Target, a thioredoxin domain-containing protein from Actinomycetes: MLYLTSLPELQSAVARQTALVVGCYSDWCPASSQSKPVFERVAAAHQHWACFAKVRTDESPDIAGVLSVTAIPSFYVFRTGRLLDTLRGSVPEARLIDWIRRNLRENAQQQHIA

Starting binder, a nanobody: EVQLQESGGGLVQAGGSLRLSCAASGRTDGLLKMGWFRQAPGKEREFVAEIYWVDGITYYADSVKGRFTISRDNAKNTVYLQMNSLKPEDTAVYYCAARVILKRRGDYWGQGTQVTVSS

Folding the sequences together gives this model.
């Protein structure tokens, strides 16, 4: 799992990974703190689906700004440099898994602009 | 929102050179890559070149390799296309495009700049 701390790290991860799932959290929010272990379990179990990354929004305001984070926890799924969907709020593990799988299965792969 | 403005197009004789510019403005902090496409009359729009914003890695269409060079100036949010050894078949409207982190569908596009290569 990647630990993103800067905007260049996020930009590189989104650009370089075929599939990327980003989890945004903060230790200041109980819902976010409860979701972090769920996300880590999902990442460990599903490494062949995507690269998984996490961001502390309280320590990386540049990343939070670019992702337009308005709630925590929140999740972002990218494929080949394109945002497919966002998921906001704490969700059960099964729903998070289904959301990731559905998005990666249903959306077209793109390698170049256009 | 990102706005793209191309410049540098014009008329040039075969064997000549042109340099296109594309300035990005608006919310550019999420740029992932920028590139150039072209469309000749009666043809589909085709990929020319692209550059990844952070690491500067470039890709080119086979038809332009060795003749065209894409580059960027991060401070000006500007990408360039140096076109050398131009041929009549390079005649087209050249479009700048940009991909940003949060745009789910499509990319941002400029309005295009005409390049005409006379024999």

The site spans the target's helix from Leu7 to Arg16, a patch around Val66, the strands from Phe78 to Thr86, and the tail ending at Ala114. Numbering is sequential along each chain, with no antibody scheme. All structures and binding effects here come from computation, not experiment. Each design is built on and compared with the template, the best binder so far.

The first design changes the binder's Tyr52 to Met and Arg99 to Gln. Tyr52, in CDR2, rests on target Ala15, while Arg99, in CDR3, hydrogen-bonds to the backbone of target Thr80 and His112 and lies against Ile113. The predicted binding call is a loss. No reliable complex emerges, and either change could be responsible.

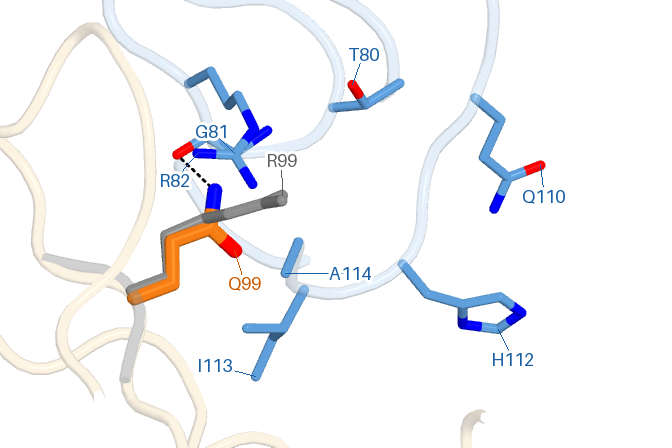
Arg99 to Gln near target Thr80, Arg82 and His112, with the old side chain gray, the new one orange and the target blue. Here and below, any dashes link polar atoms that lie close in one sampled model; the text counts only contacts that most of the models share.

Next come Leu102 to Asn and Arg104 to Val, both in CDR3. Leu102 lies against target Val66, Leu67 and Ser68. Arg104 touches target Leu83, forms a salt bridge with Asp85 and hydrogen-bonds to Thr86. In the model, the pair leaves the binder holding the target more tightly, and this becomes the template. Asn102 hydrogen-bonds to the Val66 backbone, Val104 keeps the Leu83 contact, and the binder's Arg105 gains backbone bonds to target Leu83 and Leu84. A better fit along the strand may outweigh the lost salt bridge, though neither change can be credited alone.

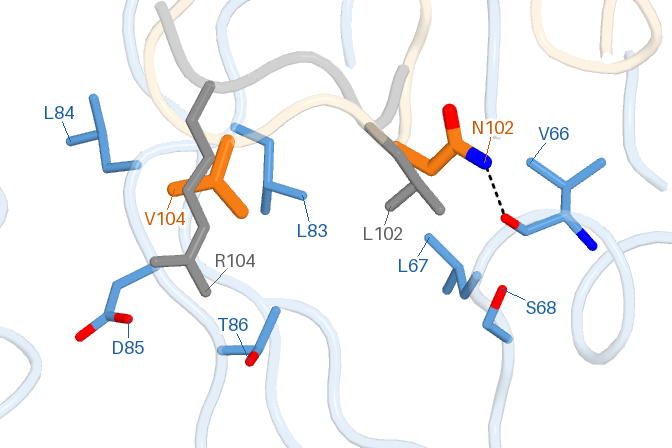
Leu102 to Asn and Arg104 to Val, with target Val66 to Ser68 and Leu83 to Thr86.

Another design changes Gly30 to Ala in CDR1 and Gly106 to Asn in CDR3. The first glycine grazes target Gln11 and Val66, the second target Arg82. The pair is predicted to be unfavorable to binding. Ala30 rests on Val66 and Asn106 still only brushes Arg82, but the binder's Arg27, Asp29 and Lys33 lose contacts. Glycine allows unusual backbone angles, so replacing it may shift the loops.

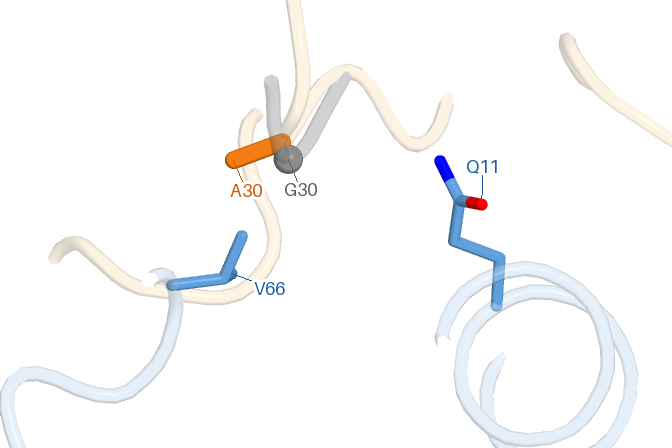
Gly30 to Ala beside target Gln11 and Val66.

Lys103 to Tyr alters a CDR3 residue that only skims target Leu83. With this change, the complex is expected to form about as readily, and the template stays. Tyrosine makes the same faint contact, which suggests this side chain contributes little.

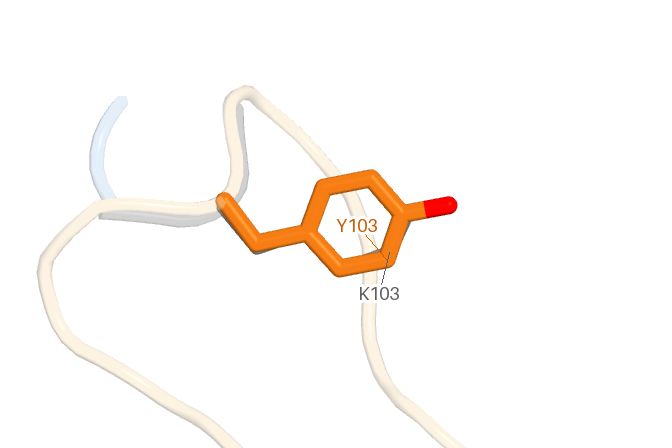
Lys103 to Tyr, with no target residue near enough to draw.

Asp29 to Leu replaces a CDR1 residue lying against target Val66. Compared with the template, this binder shows about the same computed affinity, and the change is not kept. Although leucine is a natural chemical match for valine, it hardly reaches Val66 here.

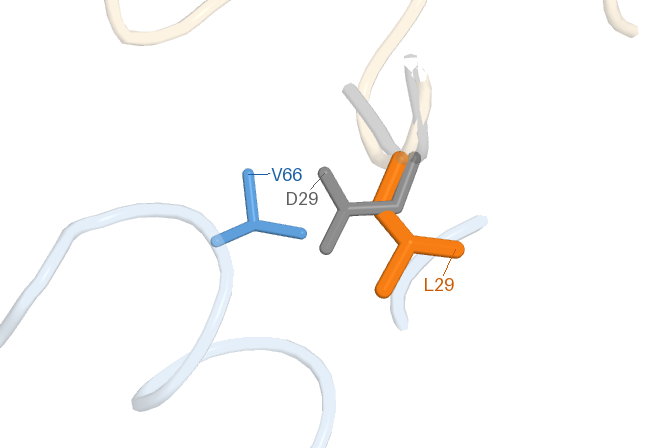
Asp29 to Leu beside target Val66.

The next design combines Tyr52 to His with Asn102 to Asp. Tyr52 rests on target Ala15, and Asn102 bonds to the backbone of target Val66. The prediction places it below the template. His52 finds no stable partner, while Asp102 touches Val66 and Leu67 and bonds to Ser68 instead. The smaller ring may fall short of Ala15, and aspartate lacks the amide that can donate a hydrogen bond to a backbone carbonyl. Either could matter.

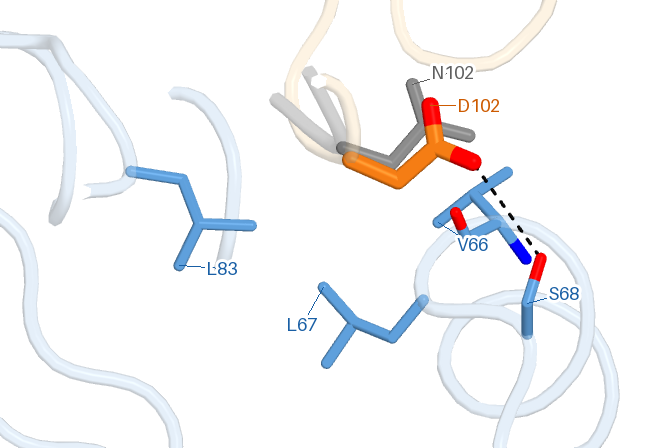
Asn102 to Asp, with target Val66, Leu67 and Ser68.

Lys33 to Glu reverses a charge in CDR1, where the lysine bonds to the backbone of target Gln111 and leans on Ile113. The predicted call is a large loss, with no credible binding arrangement. Glutamate cannot donate that hydrogen bond, so the hold on the target's tail probably suffers.

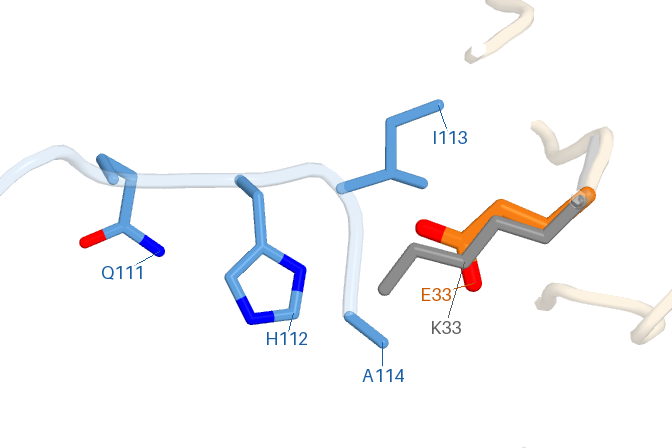
Lys33 to Glu, with the target's tail from Gln111 to Ala114.

Tyr52 to Trp is then paired with Lys103 to Tyr. The old residues rest on target Ala15 and skim target Leu83, respectively. The modelled binder holds the target more tightly, and both changes enter the template. Trp52 stays on Ala15 and Tyr103 remains peripheral, while the binder's Arg99 gains a bond to the target's Gly81 backbone and leaves Ile113. Since Tyr103 alone made little difference, tryptophan is the likelier cause, perhaps because its broader ring covers the surface better.

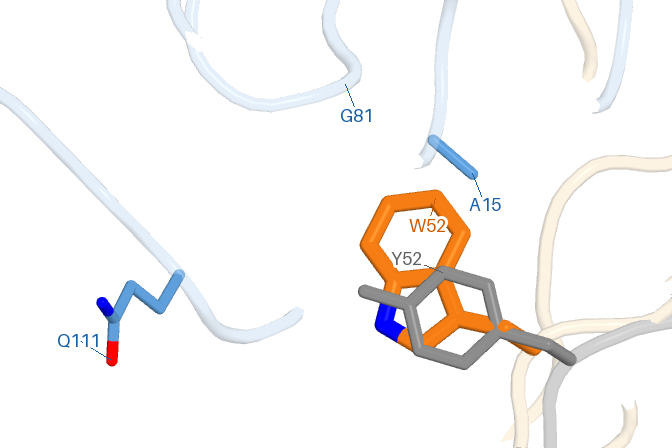
Tyr52 to Trp among target Ala15, Gly81 and Gln111.

Now Leu31 goes to Ser in CDR1 and Asp107 to Gln in CDR3. Leu31 bonds through its backbone to target Gln11. Asp107 forms a salt bridge with target Arg82, touches Ile113 and bonds to the Ala114 backbone. The pair is computed to be strongly unfavorable, and the model cannot place the binder with confidence. Losing the charge that links strand and tail is a plausible cause, but Ser31 may also unsettle its loop.

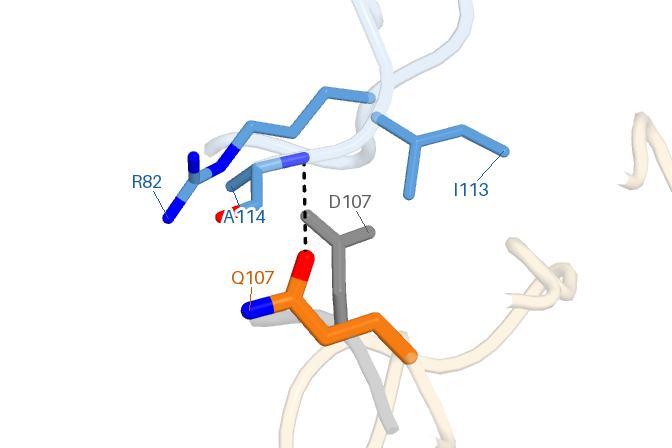
Asp107 to Gln near target Arg82, Ile113 and Ala114.

Another design changes Asp29 to Phe and, in CDR2, Asp55 to Phe. Asp29 lies against target Val66, and Asp55 is just within reach of target Arg16. The complex is expected to form far less readily. Phe29 keeps the Val66 contact and Phe55 settles on target Ser12, while the binder's Lys33 loses Ile113. These modest shifts do not explain so large a drop.

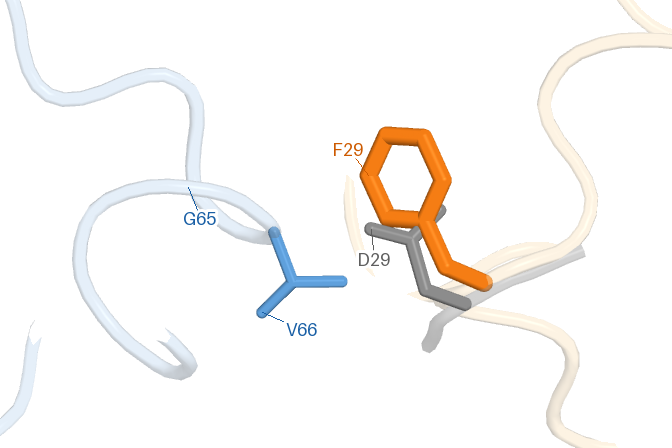
Asp29 to Phe beside target Gly65 and Val66.

Arg105 to Glu comes with Asp107 to Leu, both in CDR3. Arg105 pairs its backbone with target Leu83, bonds to and rests on Leu84, and hydrogen-bonds to target Asn103 and Asn107. Asp107 holds target Arg82, Ile113 and Ala114. Against the template, this binder shows a loss of predicted affinity. Glu105 has no lasting contact, Leu107 only grazes Ile113, and the binder's Lys33 and Phe37 also lose Ile113. The grip on both strand and tail appears to loosen.

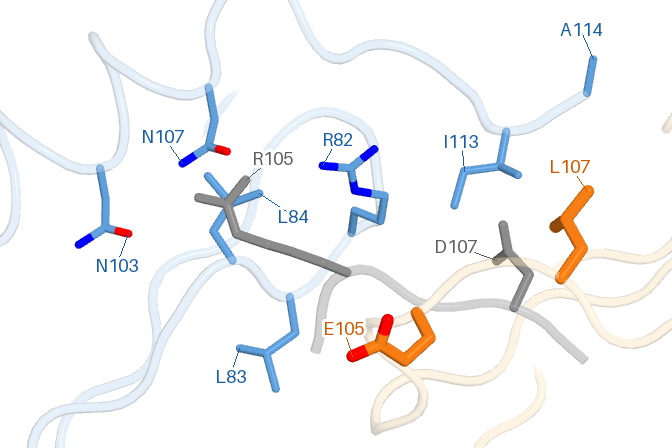
Arg105 to Glu and Asp107 to Leu, with target Arg82, Leu83, Leu84 and Ile113.

Asp29 to Leu returns, on a template that now carries Trp52 and Tyr103 and still has Asp29 against target Val66. The prediction places it below the template. Leucine now touches target Leu7 as well as Val66, so the contacts do not account for the decline. A change that is neutral in one background need not be neutral in another.

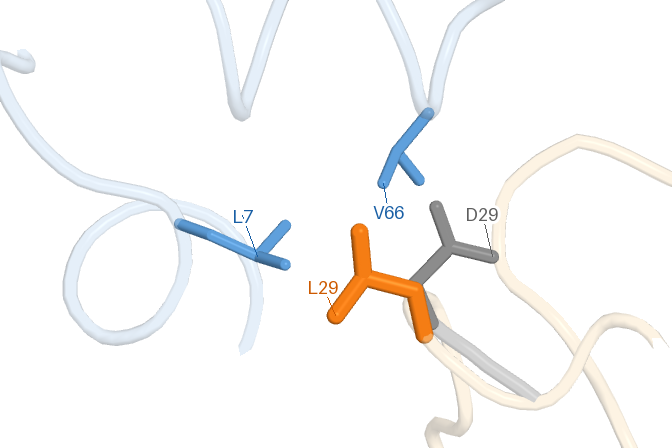
Asp29 to Leu with target Leu7 and Val66.

Arg105 to Gly removes the side chain that lies on target Leu84 and reaches target Asn103 and Asn107. The computed call is a loss. Glycine keeps the backbone pairing with Leu83 and bonds to target Arg82, but the other contacts vanish. Backbone pairing alone seems insufficient, and the extra flexibility may add a cost.

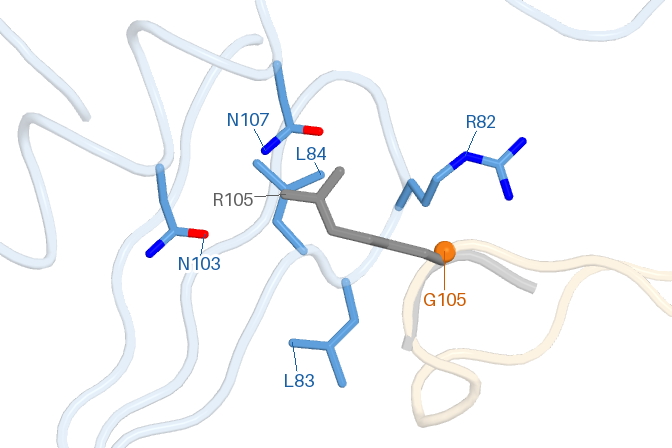
Arg105 to Gly, with target Arg82 to Leu84, Asn103 and Asn107.

The next design changes Glu50 to Tyr in CDR2 and Arg105 to Trp. In this template Glu50 only brushes target His112 and Ile113, while Arg105 holds the strand at target Leu83 and Leu84. The pair is predicted to leave the binder attached far less tightly, and no dependable complex appears. Either ring could crowd the interface, and tryptophan probably cannot reproduce arginine's hydrogen bonds.

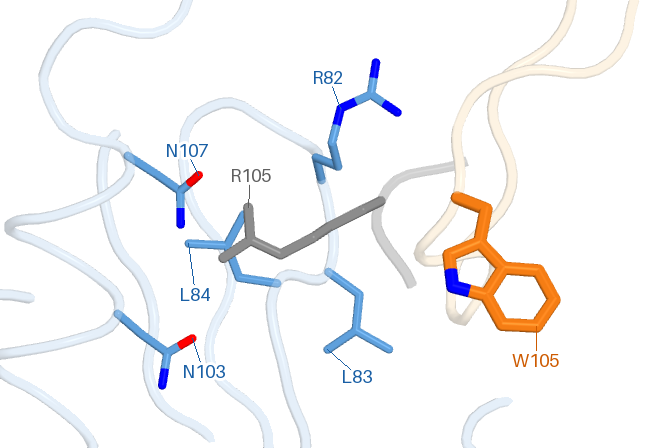
Arg105 to Trp near target Leu83, Leu84, Asn103 and Asn107.

Arg99 to His is combined with Asn102 to Gln. Arg99 bonds to the backbone of target Gly81 and lies against target Arg82 despite their like charge, while Asn102 bonds to the target's Val66 backbone. In the model the pair is strongly unfavorable to binding, with no trustworthy placement. Histidine is shorter than arginine and glutamine longer than asparagine, so either might miss its backbone partner.

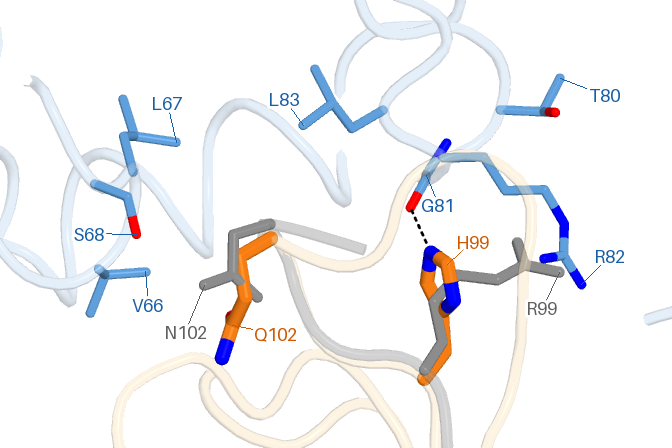
Arg99 to His and Asn102 to Gln, with target Val66, Gly81 and Arg82.

Ile101 to Phe enlarges a CDR3 residue nestled among target Leu10, Val14, Val66 and Phe78. The complex is expected to form far less readily, and the binder finds no convincing position. This hydrophobic pocket probably lacks room for a rigid ring.

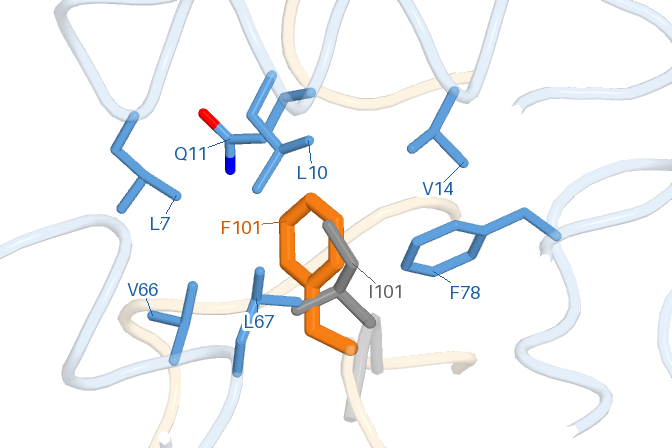
Ile101 to Phe among target Leu10, Val14, Val66 and Phe78.

Arg99 to His is also tried alone, replacing the side chain that reaches target Gly81 and Arg82. Compared with the template, the binder shows a large loss of predicted affinity, again without a reliable complex. This change could therefore explain the earlier result with Gln102 by itself. Arginine's reach and ability to bond to backbone oxygens seem to outweigh any repulsion from Arg82.

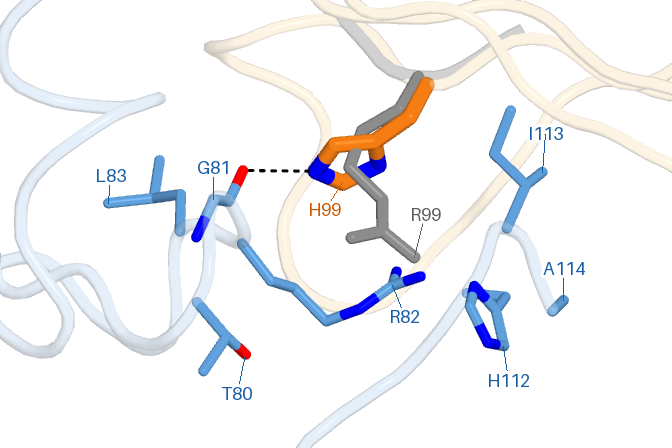
Arg99 to His near target Gly81, Arg82 and His112.

Ala97 to Gly trims a methyl group at the base of CDR3 that touches target Ile113. The prediction places it above the template, and the change is kept. Gly97 makes only faint contact with Ile113. The contacts offer no clear explanation, though extra room may let the target's tail settle.

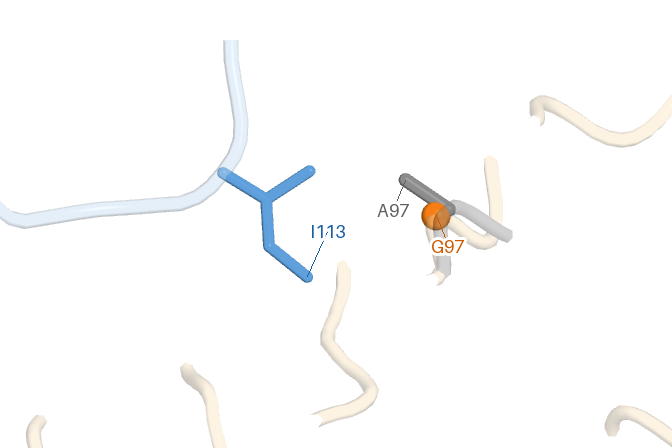
Ala97 to Gly beside target Ile113.

The best design carries Tyr52 to Trp, Ala97 to Gly, Leu102 to Asn, Lys103 to Tyr and Arg104 to Val. It is predicted to bind far better than the starting nanobody, with a confidently modelled interface.

Final binder: EVQLQESGGGLVQAGGSLRLSCAASGRTDGLLKMGWFRQAPGKEREFVAEIWWVDGITYYADSVKGRFTISRDNAKNTVYLQMNSLKPEDTAVYYCGARVINYVRGDYWGQGTQVTVSS

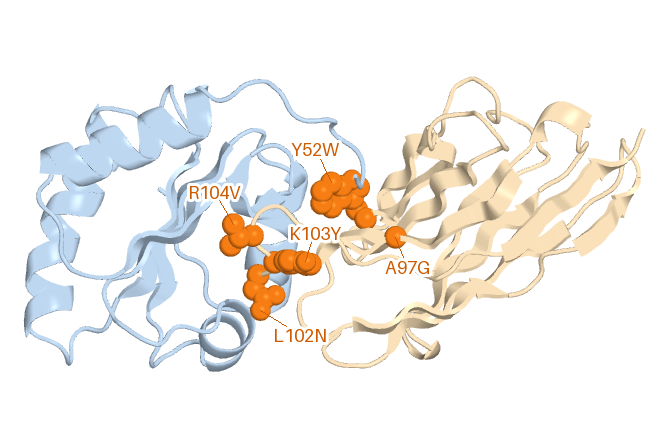
The final complex, with the target pale blue, the binder pale orange and the side chains that differ from the start as orange spheres.

Against this target, the predictions favor a compact hydrophobic side chain at binder position 101, in the pocket by target Leu10, Val66 and Phe78, and a broad aromatic at 52, over target Ala15. They favor long, positive hydrogen-bond donors: Lys33 and Arg99 for the target's exposed backbone, and Arg105 along the strand at target Leu83 and Leu84. Asn102 with Val104 is preferred as a pair, and glycine at 97 is preferred beside the target's tail, which also rests on the binder's framework residues Phe37 and Trp109. Asp107, opposite target Arg82, looks worth keeping, although it was only changed alongside other residues. Position 103 appears tolerant.

The predictions disfavor reversing the charge at 33, shortening 99 or 105, and putting a ring at 101. Hydrophobic replacements at 29 bring no predicted gain, and replacing the glycines at 30 and 106 together brings a predicted loss.